# Mutating a nanobody against BtrW

The target was the serine/threonine-protein kinase BtrW from Roseovarius.

Target sequence: MIPDPAGQHLTLHTRASNLAVREVLARTRDWLHACAMPDEACGTVELVLAEALNNIVEHAYPPETPGDIQIALALHPARLVAILSDQGAALPGLCPPDGLLPEHDVARGALPEGGFGWFLIRDLTDRIDYRRAAGCNHLTLEFHRAPL

Starting nanobody, numbered sequentially rather than by an antibody scheme: EVQLVESGGGVVQPGGSLRLSCAASGFSFSYRRMHWVRQAPGKGPEWVSSINPGGDNTLYADSVKGRFTISRDNSKNTLYLQMNSLRPEDTALYYCARTGFYYDGGTPTGVWWDYSSQGTLVTVSS

Backbone model:
């Protein structure tokens, strides 16, 4: 195995099911801590990946024939890059939906529930890229990382 | 404890400029999208602008596009708002903010704003 001079890598494969996704997220959490990411940043990455993976479980495959998901993580000095790949249905319009900013009071008010998964993903990532090629979806999520 | 301290407000004539700053501590500032929100006298809060963690993707409310510029310096944990061509309707208390998320069983069910207790007052009057 040849070391990656730019950073550390983790590649995981899972079935598109709720149980399997929870196991992959636990593996990811442990890996991020082993890479010495701050706890708050680890939590942010886990939250975003959970939302993105749950979207795949719920929407990409027929309920009776779930497919597979590949999760590729690459930790670089200035960013963490996550690529989620599946062979399910393409996103409508071949792009991620725009996340709507919630209509909220500024103060400490409670906020609307539901319908904001893509807002969460966009709010907590530096960049999102989606590509459909050869029957596969590839969702790239970039998380900013403070320079060392 | 999350702390956000705004500065740079003041009184200015219409058409003038001000630059607001927000010093952040108590969280990993460079990992978070940051926002400016304002509250005019007698009105509810209004979202103004946001900037991604890397600093190269910005969003603005229609009412301020072309006049306001959000920026950040992650090495100083500081958020900025450059306000040009100010109008009387820009008079407000300005807050910097970040979001938090409510969870139910690991599923986000809502979002809240973390903001300072004070803000910085901008008054635009002739």
């Amino acid at each position: 195995m040849i070391p990656d001079p730019a950073g550390q890598h983790l590649t995981l494969h899972t079935r598109a099911s709720n149980l399997a996704v929870r196991e992959v997220l636990a593996r990811t959490r442990d890996w991020l801590h082993a890479c010495a990411m701050p706890d708050e940043a680890c939590g942010t990455v886990e939250l975003v990946l959970a939302e993105a993976l749950n979207n795949i479980v719920e929407h990409a495959y027929p309920p009776e024939t779930p497919g597979d998901i590949q999760i590729a993580l690459a930790l670089h000095p200035a960013r963490l890059v996550a690529i989620l790949s599946d062979q399910g249905a393409a996103l409508p319009g071949l792009c991620p939906p725009d996340g709507l900013l919630p209509e909220h009071d500024v103060a400490r008010g409670a906020l609307p529930e539901g319908g904001f998964g893509w807002f969460l993903i966009r709010d907590l990532t530096d960049r999102i890229d989606y590509r459909r090629a050869a029957g596969c979806n590839h969702l790239t999520l970039e998380f900013h990382r403070a320079p060392l | 404890e999350v702390q956000l301290v705004e500065s740079g407000g003041g009184v200015v004539q219409p058409g003038g400029s001000l630059r607001l700053s927000c010093a952040a501590s108590g969280f990993s500032f460079s990992y978070r999208r940051m926002h400016w929100v304002r509250q005019a006298p007698g009105k509810g809060p209004e979202w103004v602008s946001s900037i991604n963690p890397g600093g190269d993707n910005t969003l603005y409310a229609d009412s301020v596009k072309g006049r306001f510029t959000i920026s950040r310096d992650n090495s100083k944990n500081t958020l900025y708002l450059q306000m040009n061509s100010l109008r009387p309707e820009d008079t407000a208390l300005y807050y910097c903010a970040r979001t938090g998320f409510y969870y139910d069983g690991g599923t986000p069910t809502g979002v809240w704003w973390d903001y300072s207790s004070q803000g910085t007052l901008v008054t635009v009057s002739s």

All structures and binding effects described here were predicted by computer, not measured.

## P53Y and G110L

The starting binder had no reliable pose from which to read contacts. The first mutant enlarged its P53, in the CDR2 loop, and G110, in CDR3. Predicted target engagement fell, so the start remained the current lead. The mutant could not be placed confidently either, leaving the drop unexplained.

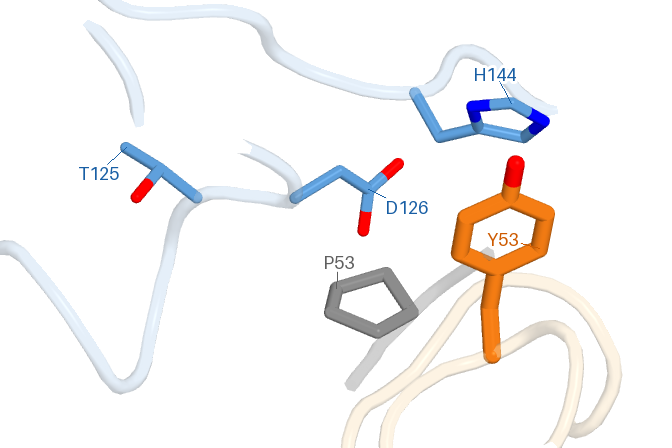
P53Y near target T125, D126 and H144, with the old side chain gray, the new one orange and target residues blue. The close-ups each come from a single predicted structure, whose polar contacts are dashed; the description keeps to bonds found in a majority of the models.

## P108V

Valine replaced the CDR3 proline P108, whose contacts were likewise unknown. With this mutation, the nanobody was predicted to bind far better, and it became the current lead. A credible pose emerged, with V108 against the target's helical residues L47, E51, F116 and L120 and its backbone hydrogen-bonded to E51. Valine probably suited this largely greasy patch while supplying the backbone NH that proline lacks.

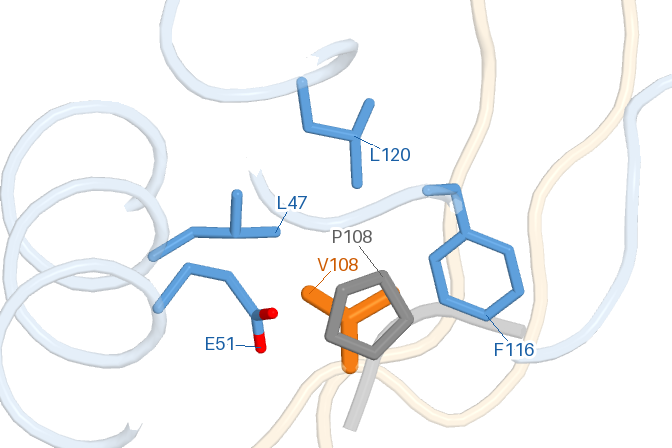
P108V with target L47, E51, F116 and L120.

## G106P

In CDR3, G106 made a backbone hydrogen bond to target N54. Proline here was likely a large setback and was dropped. It only grazed target E51 and N54. Binder Y103 also lost target E46, while binder F101 moved from L47 to F119, suggesting that the rigid ring had distorted the loop.

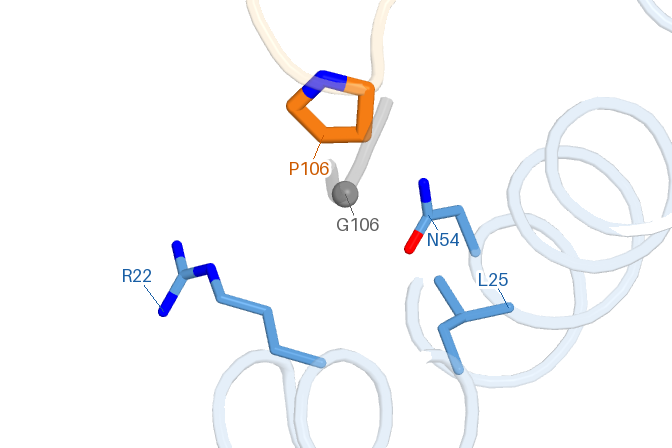
G106P with target R22, L25 and N54.

## G54S

The binder's G54, in CDR2, only brushed D126 and H144 on the target's strands. With serine introduced, binding was expected to improve, and the mutation joined the current lead. S54 hydrogen-bonded to both residues, and binder N52 gained a bond to the D126 backbone. The small hydroxyl apparently anchored the loop well enough to outweigh packing lost at binder S28 and R32.

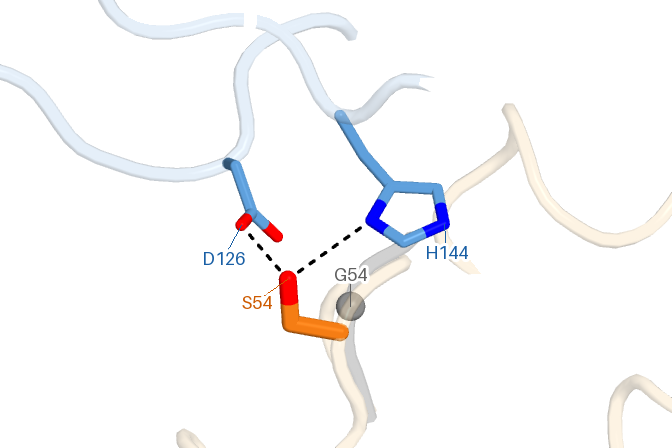
G54S beside target D126 and H144.

## G106Y

Binder G106, still bonded through its backbone to target N54, next became tyrosine. Modelled engagement was comparable to that of the current lead, so glycine stayed. Y106 rested against target R22, perhaps trading one contact for another. Since a bulky residue fitted, proline's problem was probably backbone geometry rather than size.

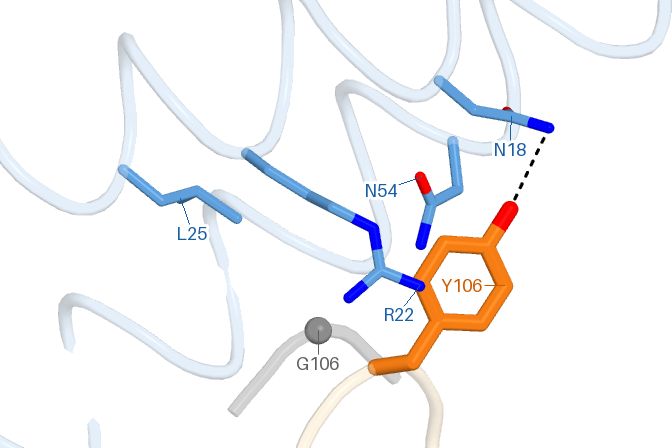
G106Y with target N18, R22, L25 and N54.

## R33N and V111F

R33, in CDR1, hydrogen-bonded to the target backbone at R122, D123 and T125, while V111, in CDR3, lay against target L111 and L120. With both mutations, the nanobody was predicted to bind about equally well, and neither was kept.

N33 retained the R122 bond and contact with D123, and F111 reached target L101, F116 and F119. Binder W113 and Y115 gained hydrogen bonds as S54 and V108 lost some, so gains and losses may have cancelled.

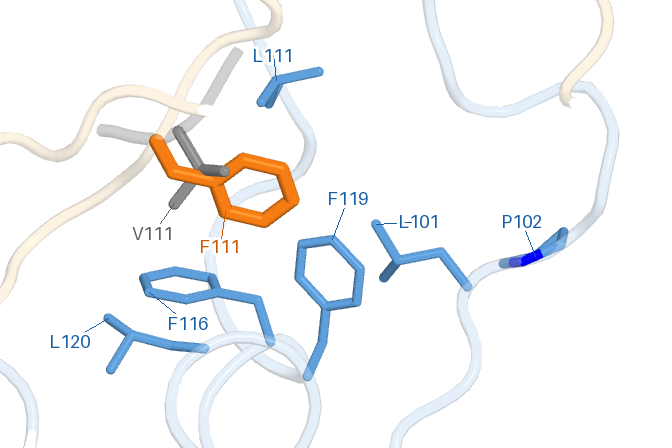
V111F among target L101, L111, F116, F119 and L120.

## V111P

Binder V111, in contact with target L111 and L120, was then changed to proline. This was likely a major setback, and valine stayed. The complex no longer had a dependable pose. Phenylalanine had been tolerated alongside R33N, so proline's constrained backbone and missing NH were plausible causes.

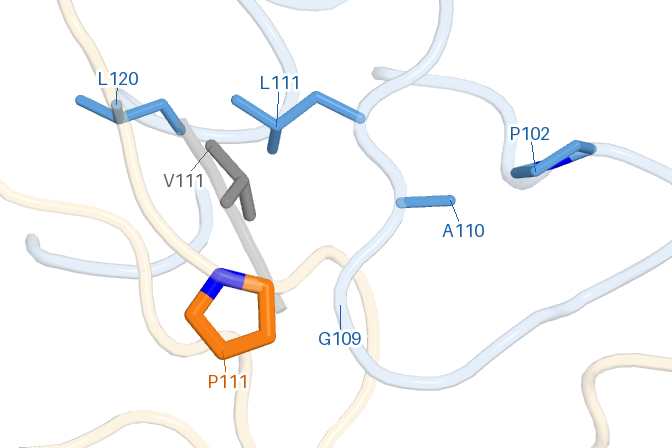
V111P with target P102, G109, A110, L111 and L120.

## R33M

Methionine replaced binder R33, which leaned on target D123 and bonded to the surrounding backbone. Binding was expected to weaken sharply, and the mutant was discarded. No trustworthy pose remained. Arginine and asparagine side chains can both donate hydrogen bonds to backbone carbonyls, whereas methionine's cannot, which may explain the contrast with the earlier double mutant.

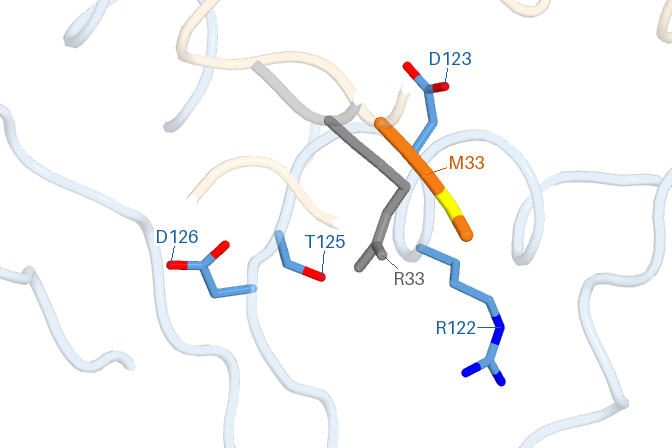
R33M with target R122, D123, T125 and D126.

## G105R

G105, in CDR3, lightly touched target R22, L25, R29 and E46. Arginine here reduced predicted engagement relative to the current lead and was not kept. R105 found no stable partner, and binder R33 and Y103 lost hydrogen bonds to target D123 and E46, respectively. A long, positive side chain may have been unwelcome so near the target's own arginines.

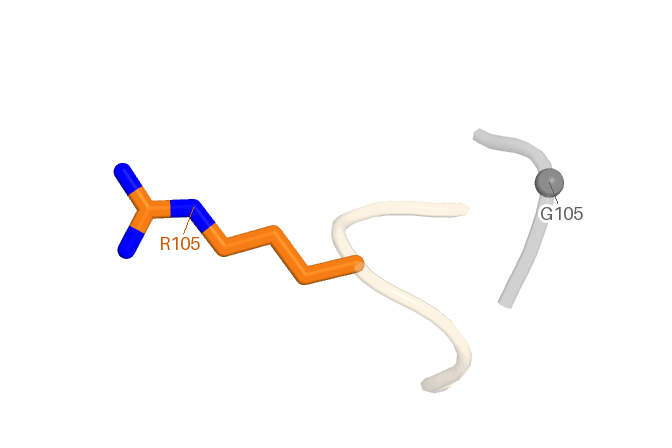
G105R, with the previous binder overlaid on the mutant's pose.

## Y103R and W113F

Both mutations altered CDR3 aromatics. Y103 hydrogen-bonded to target E46 and covered E46, L47 and A50 on a helix. W113 lay against target P102 and H104 and bonded to the P102 backbone. With both replaced, the nanobody was predicted to bind far worse, and the current lead stood.

The pose shifted, leaving R103 just skimming target L47 and F113 against V106. Losing either tyrosine's ring and hydroxyl or tryptophan's indole could have mattered, but the effects could not be separated.

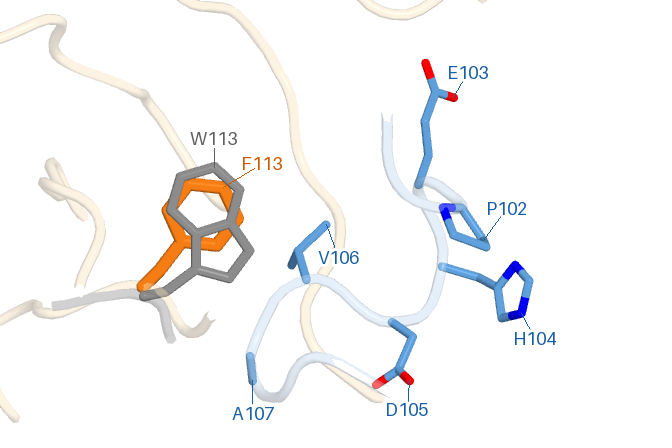
W113F along target residues P102 to A107.

## N52R and Y102F

N52, in CDR2, hydrogen-bonded to both the side chain and backbone of target D126, and Y102, in CDR3, leaned on target R108. The pair of mutations was likely a setback and was left behind.

R52 kept the backbone bond but formed no salt bridge with D126, while F102 had no lasting contact. Binder S54 and V108 also lost hydrogen bonds. Arginine may have crowded the polar network around D126, though Y102F could share the blame.

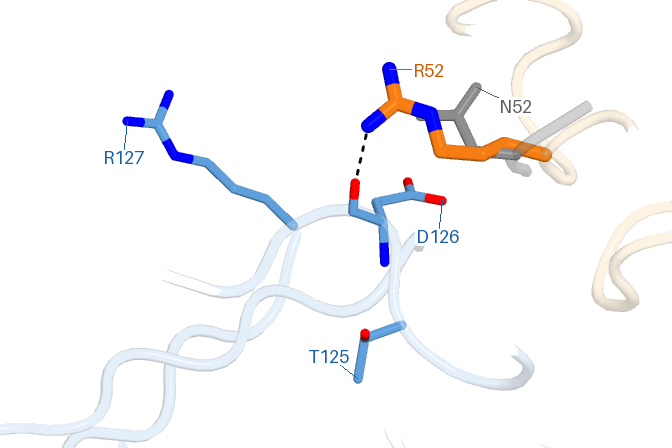
N52R with target T125, D126 and R127.

## R32N

R32, in CDR1, formed a salt bridge with E40 on a target helix. With asparagine introduced, binding was expected to weaken greatly, so arginine stayed. The mutant could not be positioned reliably. A short, neutral side chain presumably lacked the reach and charge this acidic site called for.

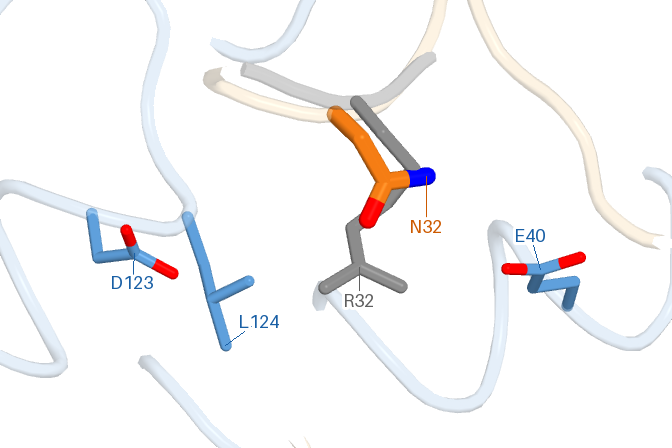
R32N with target E40, D123 and L124.

## S54T

Threonine added a methyl group to binder S54, which hydrogen-bonded to target D126 and H144. Computed engagement fell below that of the current lead, and serine was retained. T54 kept the D126 bonds but merely pressed against H144, which also lost contact with binder Y31. The extra branch probably disturbed the fit around the histidine.

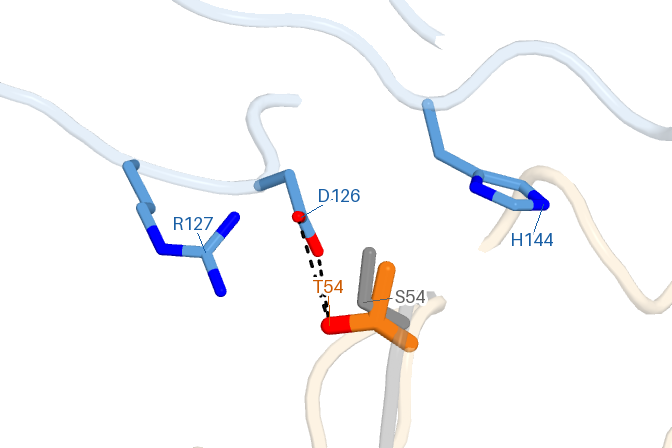
S54T with target D126, R127 and H144.

## R32S and W113F

This mutant changed binder R32, the salt-bridge partner of target E40, and binder W113, which touched target P102 and H104. It was predicted to bind far worse and was set aside. No convincing pose was found. Judging by R32N, losing the arginine might have been enough, and W113F was never tested alone.

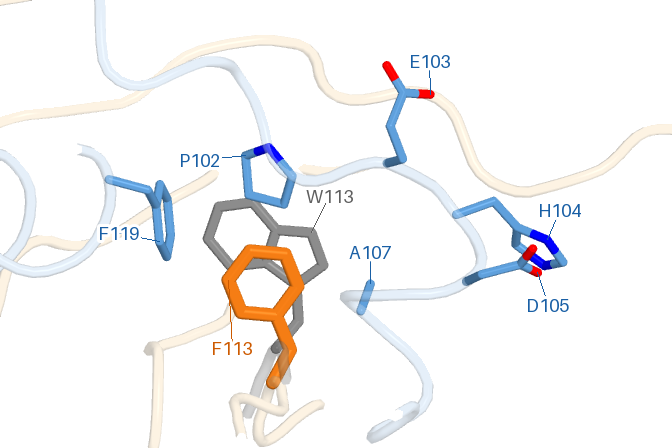
W113F with target P102, H104, A107 and F119.

## Y31M

Y31, in CDR1, spread across target P38, A41, H144, R145 and A146 and hydrogen-bonded to the A146 backbone. Methionine was likely a wash, and the current lead was unchanged. M31 settled against the target's helical A41 and T44, suggesting that nonpolar packing there could stand in for tyrosine's contacts.

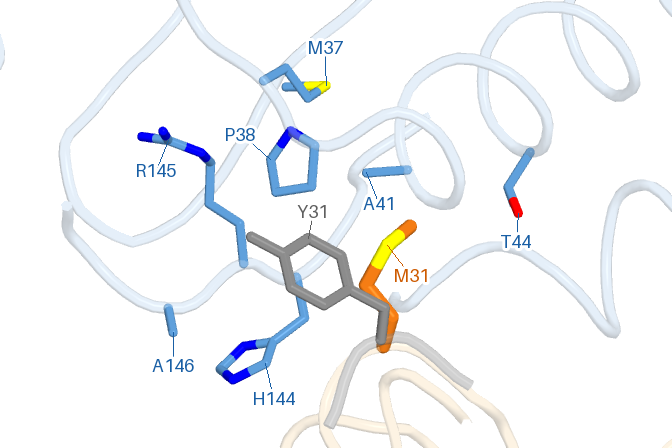
Y31M with target P38, A41, T44, H144 and A146.

## Y31F and T99V

Both mutations removed a hydroxyl. Binder Y31 had hydrogen-bonded to the target's A146 backbone, and T99, early in CDR3, to target D123. With both introduced, binding was expected to improve, and this mutant became the current lead.

F31 nestled among target A41, T44, F143 and H144, and V99 met F119 and D123. Binder R32 gained a salt bridge to D123, and binder V111 and Y115 gained bonds to the target backbone, although G106 and V108 lost their hydrogen bonds. Better hydrophobic packing was a plausible reason, but neither mutation could be credited alone.

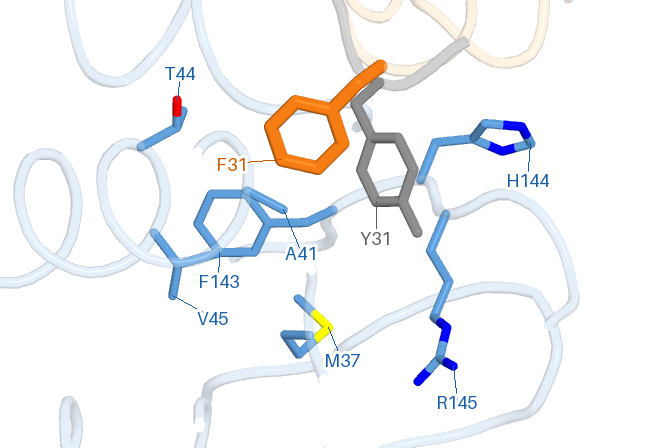
Y31F among target A41, T44, F143 and H144.

## Y115R

Y115, at the end of CDR3, hydrogen-bonded to the target loop residues V106 and R108 and lay along R108. With arginine here, predicted engagement was comparable to that of the current lead, which kept its tyrosine. R115 made no persistent contact, and binder S116 lost its bond to R108. The contacts did not explain why this cost so little.

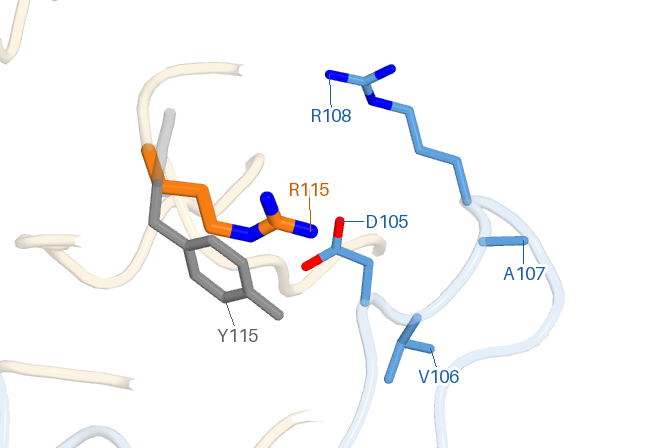
Y115R with target D105, V106, A107 and R108.

## S54G

Binder S54, still hydrogen-bonded to target D126 and H144, was returned to glycine. The nanobody was predicted to bind worse, so serine stayed. G54 kept only the backbone bond to D126, and new packing at binder R32 and W113 apparently did not compensate. This again pointed to the value of serine's hydroxyl.

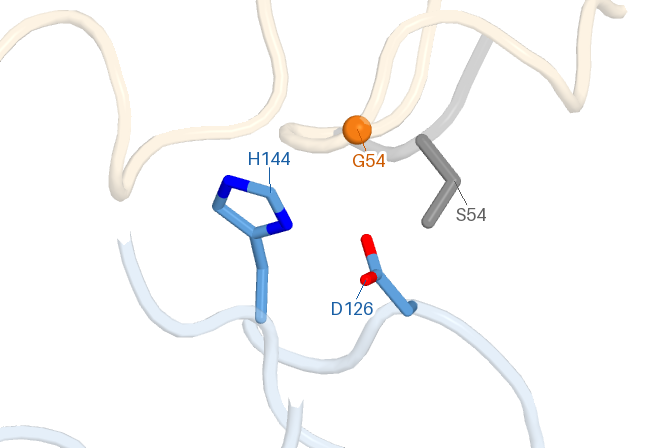
S54G beside target D126 and H144.

## What the predictions favored against BtrW

The top-ranked variant carried Y31F, G54S, T99V and P108V. It had a confidently modelled interface and was predicted to bind far better than the start.

Final sequence: EVQLVESGGGVVQPGGSLRLSCAASGFSFSFRRMHWVRQAPGKGPEWVSSINPSGDNTLYADSVKGRFTISRDNSKNTLYLQMNSLRPEDTALYYCARVGFYYDGGTVTGVWWDYSSQGTLVTVSS

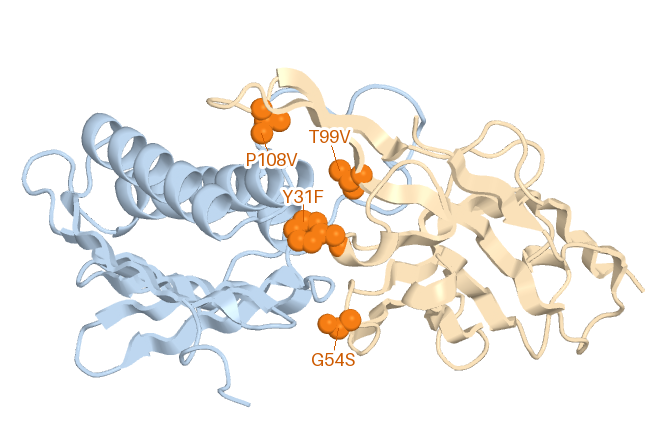
The whole final complex, with the target pale blue, the binder pale orange and side chains that differ from the start as orange spheres.

The predictions favored a hydrophobic CDR3 over the target's L47, L111, F116, F119, L120 and L124. Valine at binder position 108 had the clearest support, joined by V99, F101 and V111. Binder Y103 and W113 extended the contact to target E46 and V106, while F31 provided a nonpolar side chain near target A41 and F143.

Around the target's acidic E40, D123 and D126, the models preferred specific polar partners on the binder: arginine at 32 for a salt bridge, a hydrogen-bond donor at 33 for the target backbone, and compact residues in CDR2, with asparagine at 52 and serine outranking both glycine and threonine at 54.

Binder positions 31 and 115 tolerated substitution, and 106 accepted tyrosine. The predictions argued against proline at 106, 108 or 111, arginine at 105, methionine at 33, a short neutral residue at 32, and combining Y103R with W113F.